The target is a DUF4625 domain-containing protein from Bacteroidota.

Target sequence: MKKTSFLLLAIAAFLSITSCKSCKDDLYPLELQNFDVRWFDDDNSGTQTAGDALTFGVQINSTDPDSDSQYVTEWEFTYYVNNSFGGLLRGDDHIQTNSLYFDADVAIGNLALPGPGILQQGDVVEFRLWARDNHGTELEHTHRFVIEE

Starting nanobody (VHH), numbered sequentially along the chain: QVQLVESGGGLVQTGDSLRLSCAASGRTDSIKVMGWFRQAPGKERELVAAITRSGRGAYYADFAKGRFTISRDNAKNMLYLRMSSLKPEDTAVYYCAAQLRGLITGFEDYYDYWGQGTQVTVSS

Backbone model:
Amino acid sequence: MKKTSFLLLAIAAFLSITSCKSCKDDLYPLELQNFDVRWFDDDNSGTQTAGDALTFGVQINSTDPDSDSQYVTEWEFTYYVNNSFGGLLRGDDHIQTNSLYFDADVAIGNLALPGPGILQQGDVVEFRLWARDNHGTELEHTHRFVIEE
Amino acid sequence: QVQLVESGGGLVQTGDSLRLSCAASGRTDSIKVMGWFRQAPGKERELVAAITRSGRGAYYADFAKGRFTISRDNAKNMLYLRMSSLKPEDTAVYYCAAQLRGLITGFEDYYDYWGQGTQVTVSS
Repeated sequence: MKKTSFLLLAIAAFLSITSCKSCKDDLYPLELQNFDVRWFDDDNSGTQTAGDALTFGVQINSTDPDSDSQYVTEWEFTYYVNNSFGGLLRGDDHIQTNSLYFDADVAIGNLALPGPGILQQGDVVEFRLWARDNHGTELEHTHRFVIEE
Repeated sequence: QVQLVESGGGLVQTGDSLRLSCAASGRTDSIKVMGWFRQAPGKERELVAAITRSGRGAYYADFAKGRFTISRDNAKNMLYLRMSSLKPEDTAVYYCAAQLRGLITGFEDYYDYWGQGTQVTVSS
């Protein structure tokens, strides 16, 4: 009985100390409201080939009802081929916005890595989105496909 | 506008480890990607590794995977390459390079600034 009472008080005090050291009481996530991918088929083949292009339209919003309290401070849109980093397509590390929109036009043939060169059938391409707000909250999203021809 | 100075090269033996450093100065806040290239005698310069400002995107050439680690310290404007399990074929001049454009990586024509290089020699 005495041991249990001390434990309850210690747990409550401990949780208060550890959870509030340098934190905000309400942390709101970033929301990926839209991640639109449109494929431009240059040869009208109906298949995804290295000659094709992709158009991305991406919308990231803060979710804090108090719109000035949460904003994106930095973000990167990158690509990987076969799990190897290929490059930075878009990004900003000096921004303050509660509503971030960007687009990107990507020619598939321009995604070749410096090492292996040209994309081939079976290559796995990933587009990775990362963003961080002023409270250190992060958003991650990956769009992945395999080169068909 | 941006100056890059490499250090930490030298003569080491097969199996040794070595850490290369690159100090960036000038208008470093515009640098989006940094990388290490190397050029062995009689060969073309090749990318070893590259990293984004945030450190979240990092590329390694096949020969470097599992042995080399690229990192950067933005507060100190430093780029590092830790090389382990060194082999004689790693003998080369190693160059630090920086890219102001954030869209494309990997090709040396995309890197706007280059250091003078540091020699790494790995004896058998």

No binding was measured here, and every structure and effect described is a computed prediction.

The first mutant put glutamate in place of Tyr59 in CDR2 and alanine in place of Gly106 in CDR3. Tyr59 had rested against the target's Phe85 and Pro114, and Gly106 had grazed Pro114. Within the binder, the pair decreased predicted affinity, so the starting design remained the parent sequence, the best so far. The mutant could not be placed reliably on the target. Trading an aromatic ring for a charge beside hydrophobic residues was a plausible cause, though the alanine may have contributed.

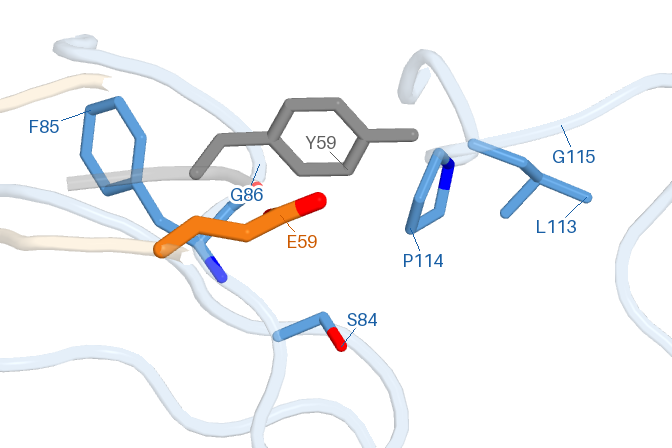
Glutamate in place of Tyr59 near the target's Phe85 and Pro114, with the old side chain gray, the new one orange and target residues blue. Here and below, any dashes link polar atoms that lie close in one sampled model; the text goes by what most predictions agree on, which may be fewer bonds.

Next came asparagine in place of Ser54 and threonine in place of Ala58, both in CDR2. Ser54 had hydrogen-bonded to the target's Glu76 and leaned on Trp130, while Ala58 had only brushed Phe85. Engineered into the parent sequence, these substitutions greatly tightened predicted binding, and both were carried forward. Asn54 hydrogen-bonded to both Glu74 and Glu76, and Thr58 still only brushed Phe85. Elsewhere, the binder's Thr105 gained hydrogen bonds to the backbone of the target's Gly86, while Arg53 lost its packing against the target's Asp93. The binder may have seated better overall, but neither substitution could be credited alone.

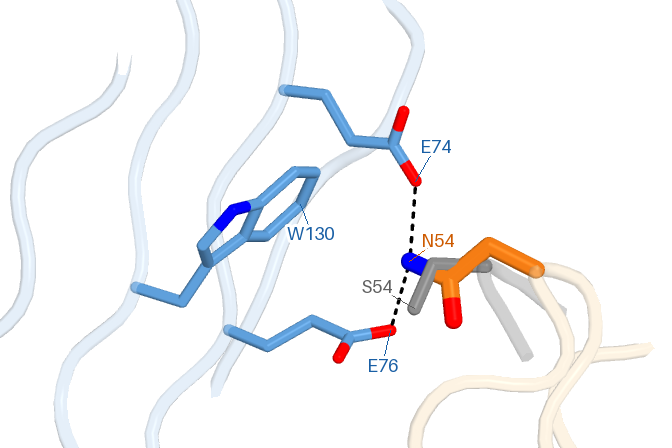
Asparagine in place of Ser54, with the target's Glu74, Glu76 and Trp130.

Leucine in place of Gly57 in CDR2 was paired with alanine in place of Gly102 in CDR3. Gly57 had lightly touched the target's Tyr80 and Phe85, and Gly102 its Leu88 and Leu89. With both on board, the binder's predicted engagement was impaired. It adopted a different pose, with Leu57 against the target's Leu88 and Gly91 and Ala102 making no consistent contact. One or both side chains may not have fitted the earlier arrangement.

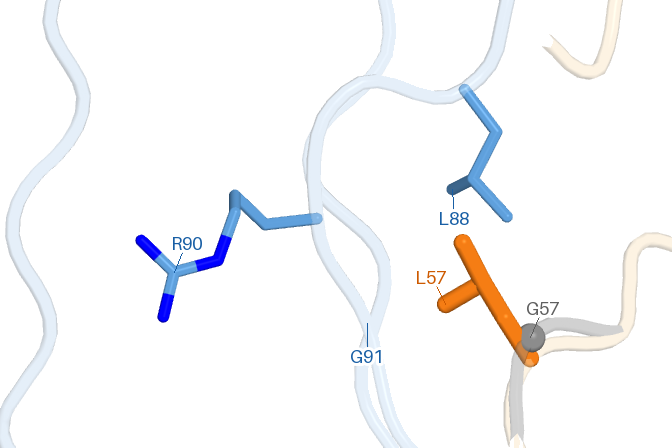
Leucine in place of Gly57 beside the target's Leu88, Arg90 and Gly91, with the old binder laid onto the new pose.

Another mutant had only isoleucine in place of Gly57, the residue that skimmed the target's Tyr80 and Phe85. Basically, this pushed predicted binding sharply downward. No dependable pose emerged. A bulky, beta-branched residue probably needed more room, or a different backbone shape, than this position allowed.

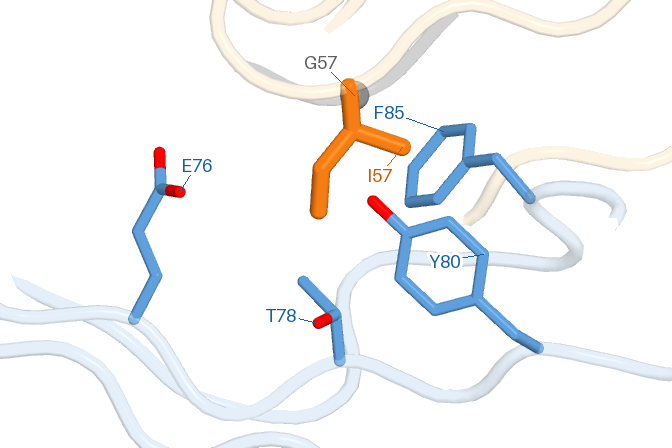
Isoleucine in place of Gly57 near the target's Glu76, Tyr80 and Phe85, with the mutant laid onto the earlier design's pose.

In CDR3, phenylalanine in place of Leu103 came with lysine in place of Gly106. Leu103 had made slight contact with the target's Gly87 and Leu88, and Gly106 with Pro114. The computed verdict on this mutant was strongly detrimental. Its position on the target was uncertain. Both substitutions added bulk, which could have crowded the loop, but their effects could not be separated.

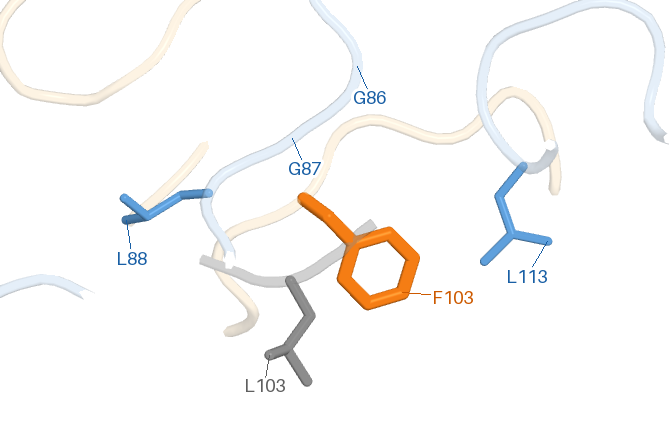
Phenylalanine in place of Leu103, with the target's Gly86, Gly87, Leu88 and Leu113.

Serine then went in place of both Thr58 in CDR2 and Thr105 in CDR3. Thr58 had grazed the target's Phe85, while Thr105 had packed against Phe85 and Gly86 and hydrogen-bonded to the Gly86 backbone. Against the target, this mutant was predicted to perform far worse than the parent sequence. Ser58 still grazed Phe85, but Ser105 lost the hydrogen bonds and only skimmed Gly86, Ala112 and Leu113. Serine keeps threonine's hydroxyl but lacks its methyl group, which may have held residue 105 in position. A contribution from position 58 could not be excluded.

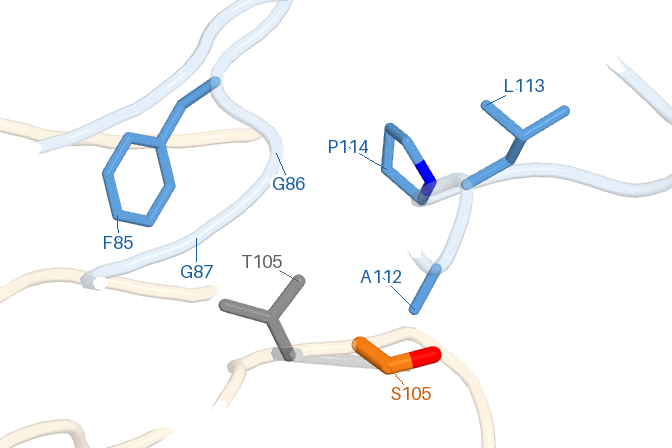
Serine in place of Thr105, with the target's Phe85, Gly86, Ala112 and Leu113.

The next substitution was glycine in place of Leu103, the CDR3 residue in light contact with the target's Gly87 and Leu88. Within the binder, this change increased predicted affinity, and the mutant became the parent sequence. Gly103 formed a backbone-to-backbone hydrogen bond with Leu88, and Val33 in the binder's CDR1 now packed against Leu88 too. Leu103 had made that bond in the starting design, so glycine was not essential for it. Removing the side chain probably let the current loop settle closer to the target's strand.

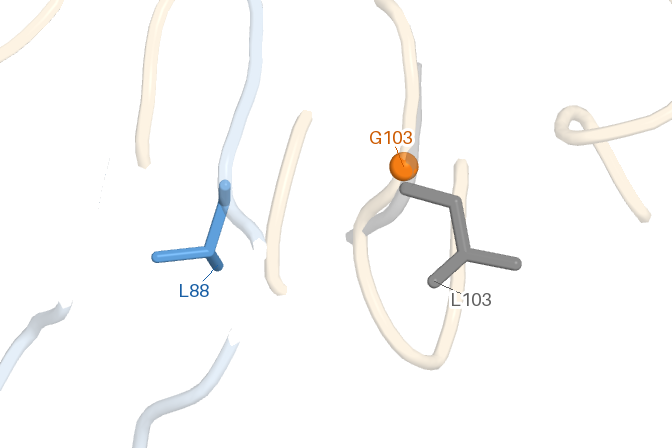
Glycine in place of Leu103, beside the target's Leu88.

Serine in place of Asn54 restored the original CDR2 residue where asparagine had hydrogen-bonded to the target's Glu74 and Glu76. Engineered into the parent sequence, it roughly preserved predicted binding, and Asn54 stayed. Ser54 bonded to Glu76 through both side chain and backbone and rested on Trp130. The binder's Thr52 also engaged Glu76, and its Lys32 formed a salt bridge with the target's Asp93. Either small polar residue seemed to suit this acidic spot, which cautioned against crediting asparagine alone for the earlier gain.

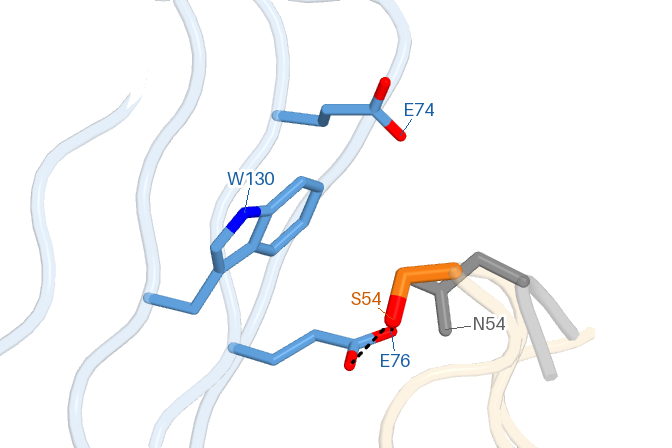
Serine in place of Asn54, with the target's Glu74, Glu76 and Trp130.

Alanine was tried in place of Gly57, still in faint contact with the target's Tyr80 and Phe85. With this substitution, the binder's predicted engagement was preserved, and the parent sequence kept its glycine. Ala57 nestled against Phe85. Apparently there was room for a methyl group, though it earned nothing, and the trouble with isoleucine more likely came from size or branching than from a strict need for glycine.

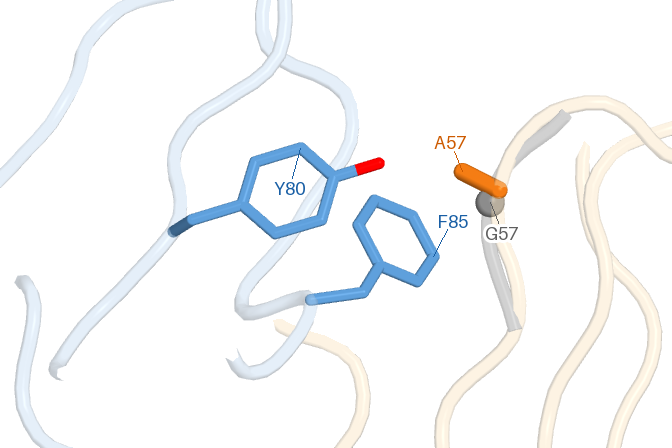
Alanine in place of Gly57, with the target's Tyr80 and Phe85.

Glutamine in place of Arg53 changed a CDR2 residue that had formed a salt bridge with the target's Asp93. Basically, it pushed predicted binding downward. Gln53 hardly reached Asp93, although the binder's Lys32 picked up a salt bridge there. Shorter and uncharged, glutamine could not pair with the carboxylate as arginine had, and the lysine apparently did not make up the difference.

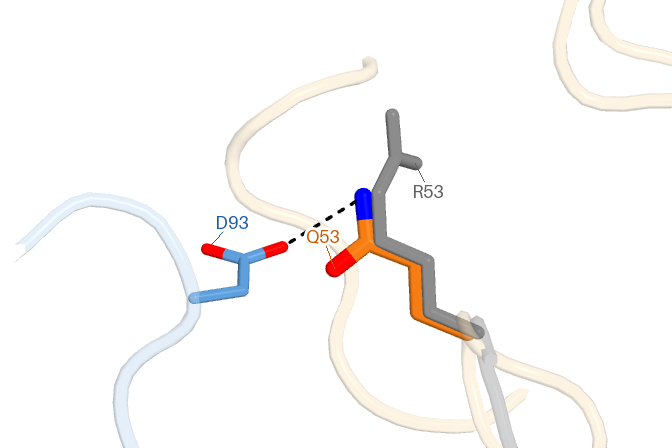
Glutamine in place of Arg53, with the target's Asp93.

Also in CDR2, isoleucine went in place of Arg56, which had lain against the target's Trp130 and formed a salt bridge with Glu140. The computed verdict was detrimental. Ile56 kept the Trp130 contact but lost the salt bridge. The binder's Asn54 gave up its hydrogen bond to Glu74 and packed against Glu76 and Trp130, while Lys32 paired with Asp93. Hydrophobic contact seemed to cover only part of the arginine's job.

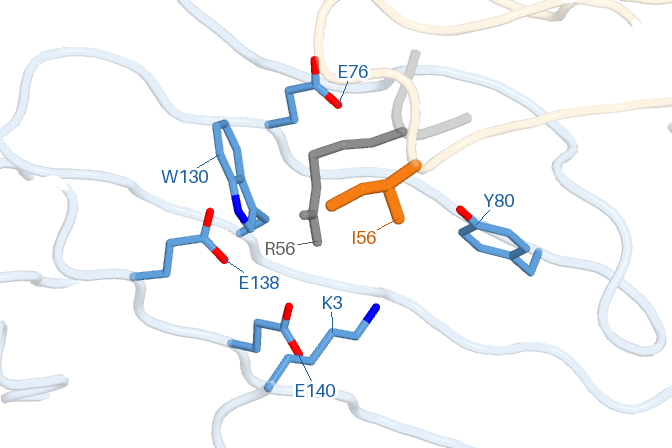
Isoleucine in place of Arg56, with the target's Trp130, Glu138 and Glu140.

Glycine in place of Arg56 was another substitution at the residue bridging the target's Trp130 and Glu140. Against the target, this mutant was predicted to do far worse than the parent sequence. Gly56 merely brushed Tyr80, and the binder's Asn54 again lost its bond to Glu74. New contacts from the binder's Lys32 to Asp93 and Tyr59 to Leu113 did not compensate. Together with the isoleucine result, this suggested that both arginine's charge and its packing against tryptophan mattered.

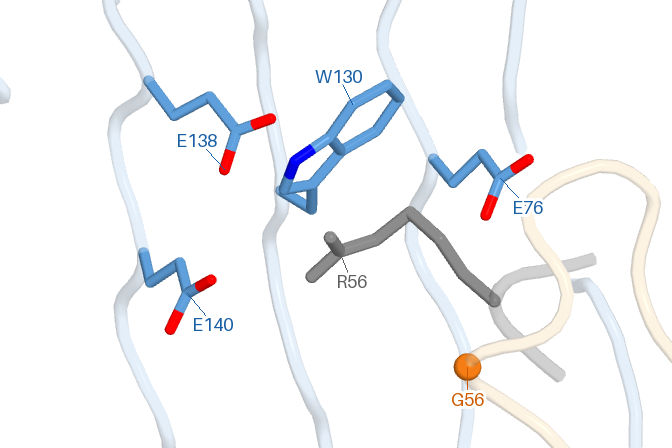
Glycine in place of Arg56, with the target's Glu76, Trp130, Glu138 and Glu140.

Methionine was then put in place of Thr58, which sat at the fringe of the target's Phe85. Within the binder, the change did not appreciably alter predicted affinity, and it was not kept. Met58 had the same marginal contact, so the longer side chain probably pointed away from the interface.

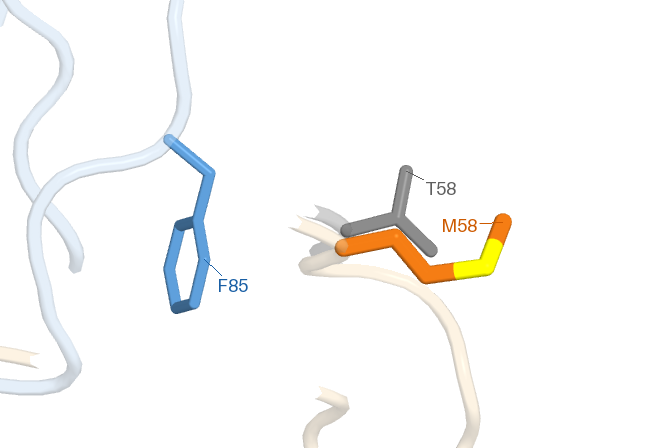
Methionine in place of Thr58, near the target's Phe85.

Proline in place of Gly57 was combined with arginine in place of Tyr59. The glycine had skimmed the target's Tyr80 and Phe85, and the tyrosine had packed against Phe85 and Pro114. Engineered into the parent sequence, the pair greatly loosened predicted binding. Both new residues lay against Phe85, and the binder's Arg53 packed against Asp93, but position 59 lost Pro114. Proline's rigid backbone, the missing aromatic ring, or both could have been responsible.

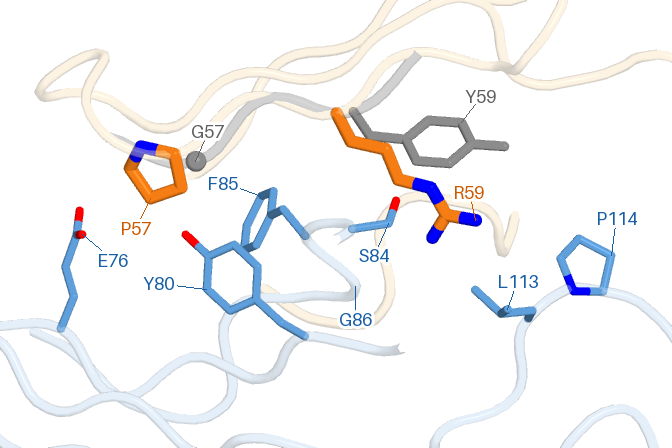
Arginine in place of Tyr59 and proline in place of Gly57, with the target's Tyr80, Phe85 and Pro114.

Glutamine in place of Thr105 altered the CDR3 residue that rested on the target's Phe85 and bonded to the Gly86 backbone through both its own backbone and its hydroxyl. With glutamine there, predicted engagement was impaired. Gln105 packed against Phe85 and Gly86 and kept the backbone-to-backbone bond, but the side-chain bond disappeared. Its amide was probably too far out to substitute for threonine's hydroxyl.

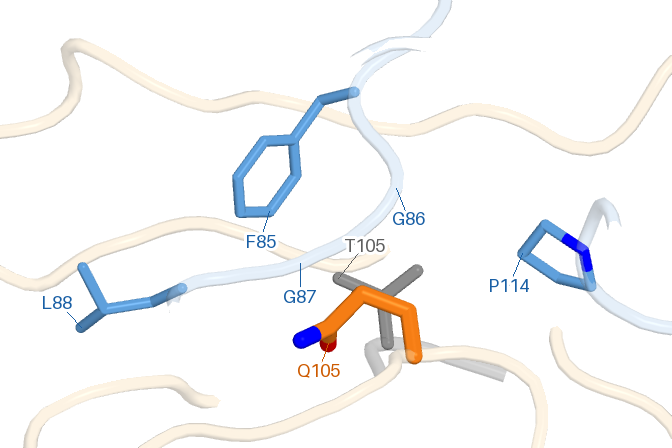
Glutamine in place of Thr105, with the target's Phe85, Gly86 and Gly87.

Phenylalanine went in place of Arg101, a CDR3 residue that had just reached the target's Leu88. Basically, this moved predicted binding nowhere, and the arginine stayed. Phe101 made no lasting contact with the target, suggesting that this side chain contributed little to the interface.

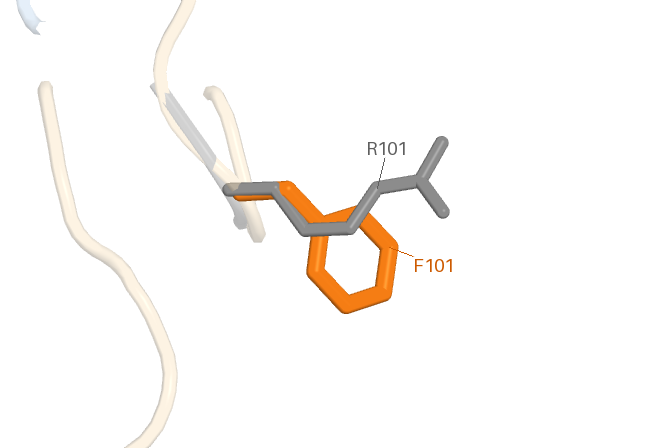
Phenylalanine in place of Arg101, with no target residue close enough to be drawn.

Leucine in place of Thr58 came with methionine in place of Ile104 in CDR3. Thr58 had grazed the target's Phe85, and Ile104 had loosely touched Tyr79, Gly86, Gly87, Asn110 and Ala112. The computed verdict was inconsequential, so neither was adopted. Leu58 remained peripheral, while Met104 packed against Tyr79, Asn110 and Leu111. The contacts did not explain why that closer fit brought no gain.

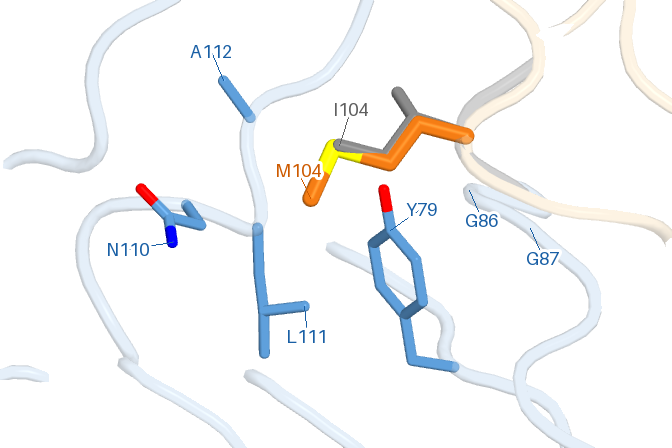
Methionine in place of Ile104, with the target's Tyr79, Asn110 and Leu111.

In CDR1, asparagine was put in place of Lys32, which had leaned on the target's Leu88 and formed a salt bridge with Asp92. Against the target, this mutant was predicted to perform worse than the parent sequence. Asn32 retained the Leu88 contact but not the salt bridge, pointing to the lost charge as the likely cause.

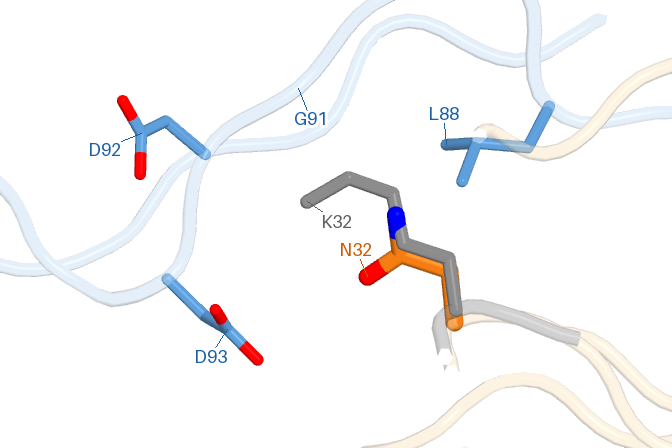
Asparagine in place of Lys32, with the target's Leu88, Asp92 and Asp93.

The best design overall carried asparagine in place of Ser54, threonine in place of Ala58 and glycine in place of Leu103. It was predicted to bind far better than the starting nanobody, and its interface was modelled with confidence.

Final sequence: QVQLVESGGGLVQTGDSLRLSCAASGRTDSIKVMGWFRQAPGKERELVAAITRNGRGTYYADFAKGRFTISRDNAKNMLYLRMSSLKPEDTAVYYCAAQLRGGITGFEDYYDYWGQGTQVTVSS

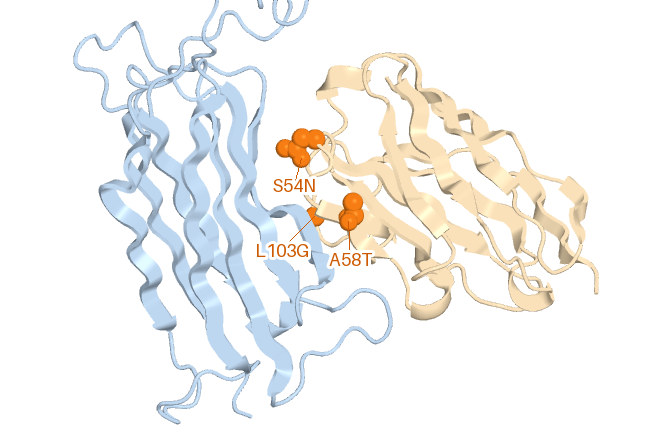
The whole final complex, with the target pale blue, the binder pale orange and the side chains that differ from the start as orange spheres.

For this target, the predictions favored positive side chains facing its acidic residues: the binder's Lys32 against Asp92, Arg53 against Asp93, and Arg56 against Glu140 and the neighboring Trp130. Every uncharged replacement tried at those positions weakened predicted binding. Near the target's Glu74 and Glu76, binder position 54 suited a small hydrogen-bond donor, either asparagine or serine.

They also favored a close fit along the target's strand from Phe85 to Leu88. Binder position 103 did best as glycine, bonding backbone to backbone with Leu88, and position 105 as threonine, supplying both packing and a well-placed hydroxyl. The binder's Val33 against Leu88, Thr52 against Phe85, and Tyr59 against Phe85 and Pro114 completed that surface, although Tyr59 was only ever changed alongside another residue. Positions 58, 101 and 104 tolerated the hydrophobic replacements tried, without benefit. The models argued against anything larger than alanine at 57 and, less certainly because the substitutions came in pairs, against a charge at 59 or added bulk at 102, 103 and 106.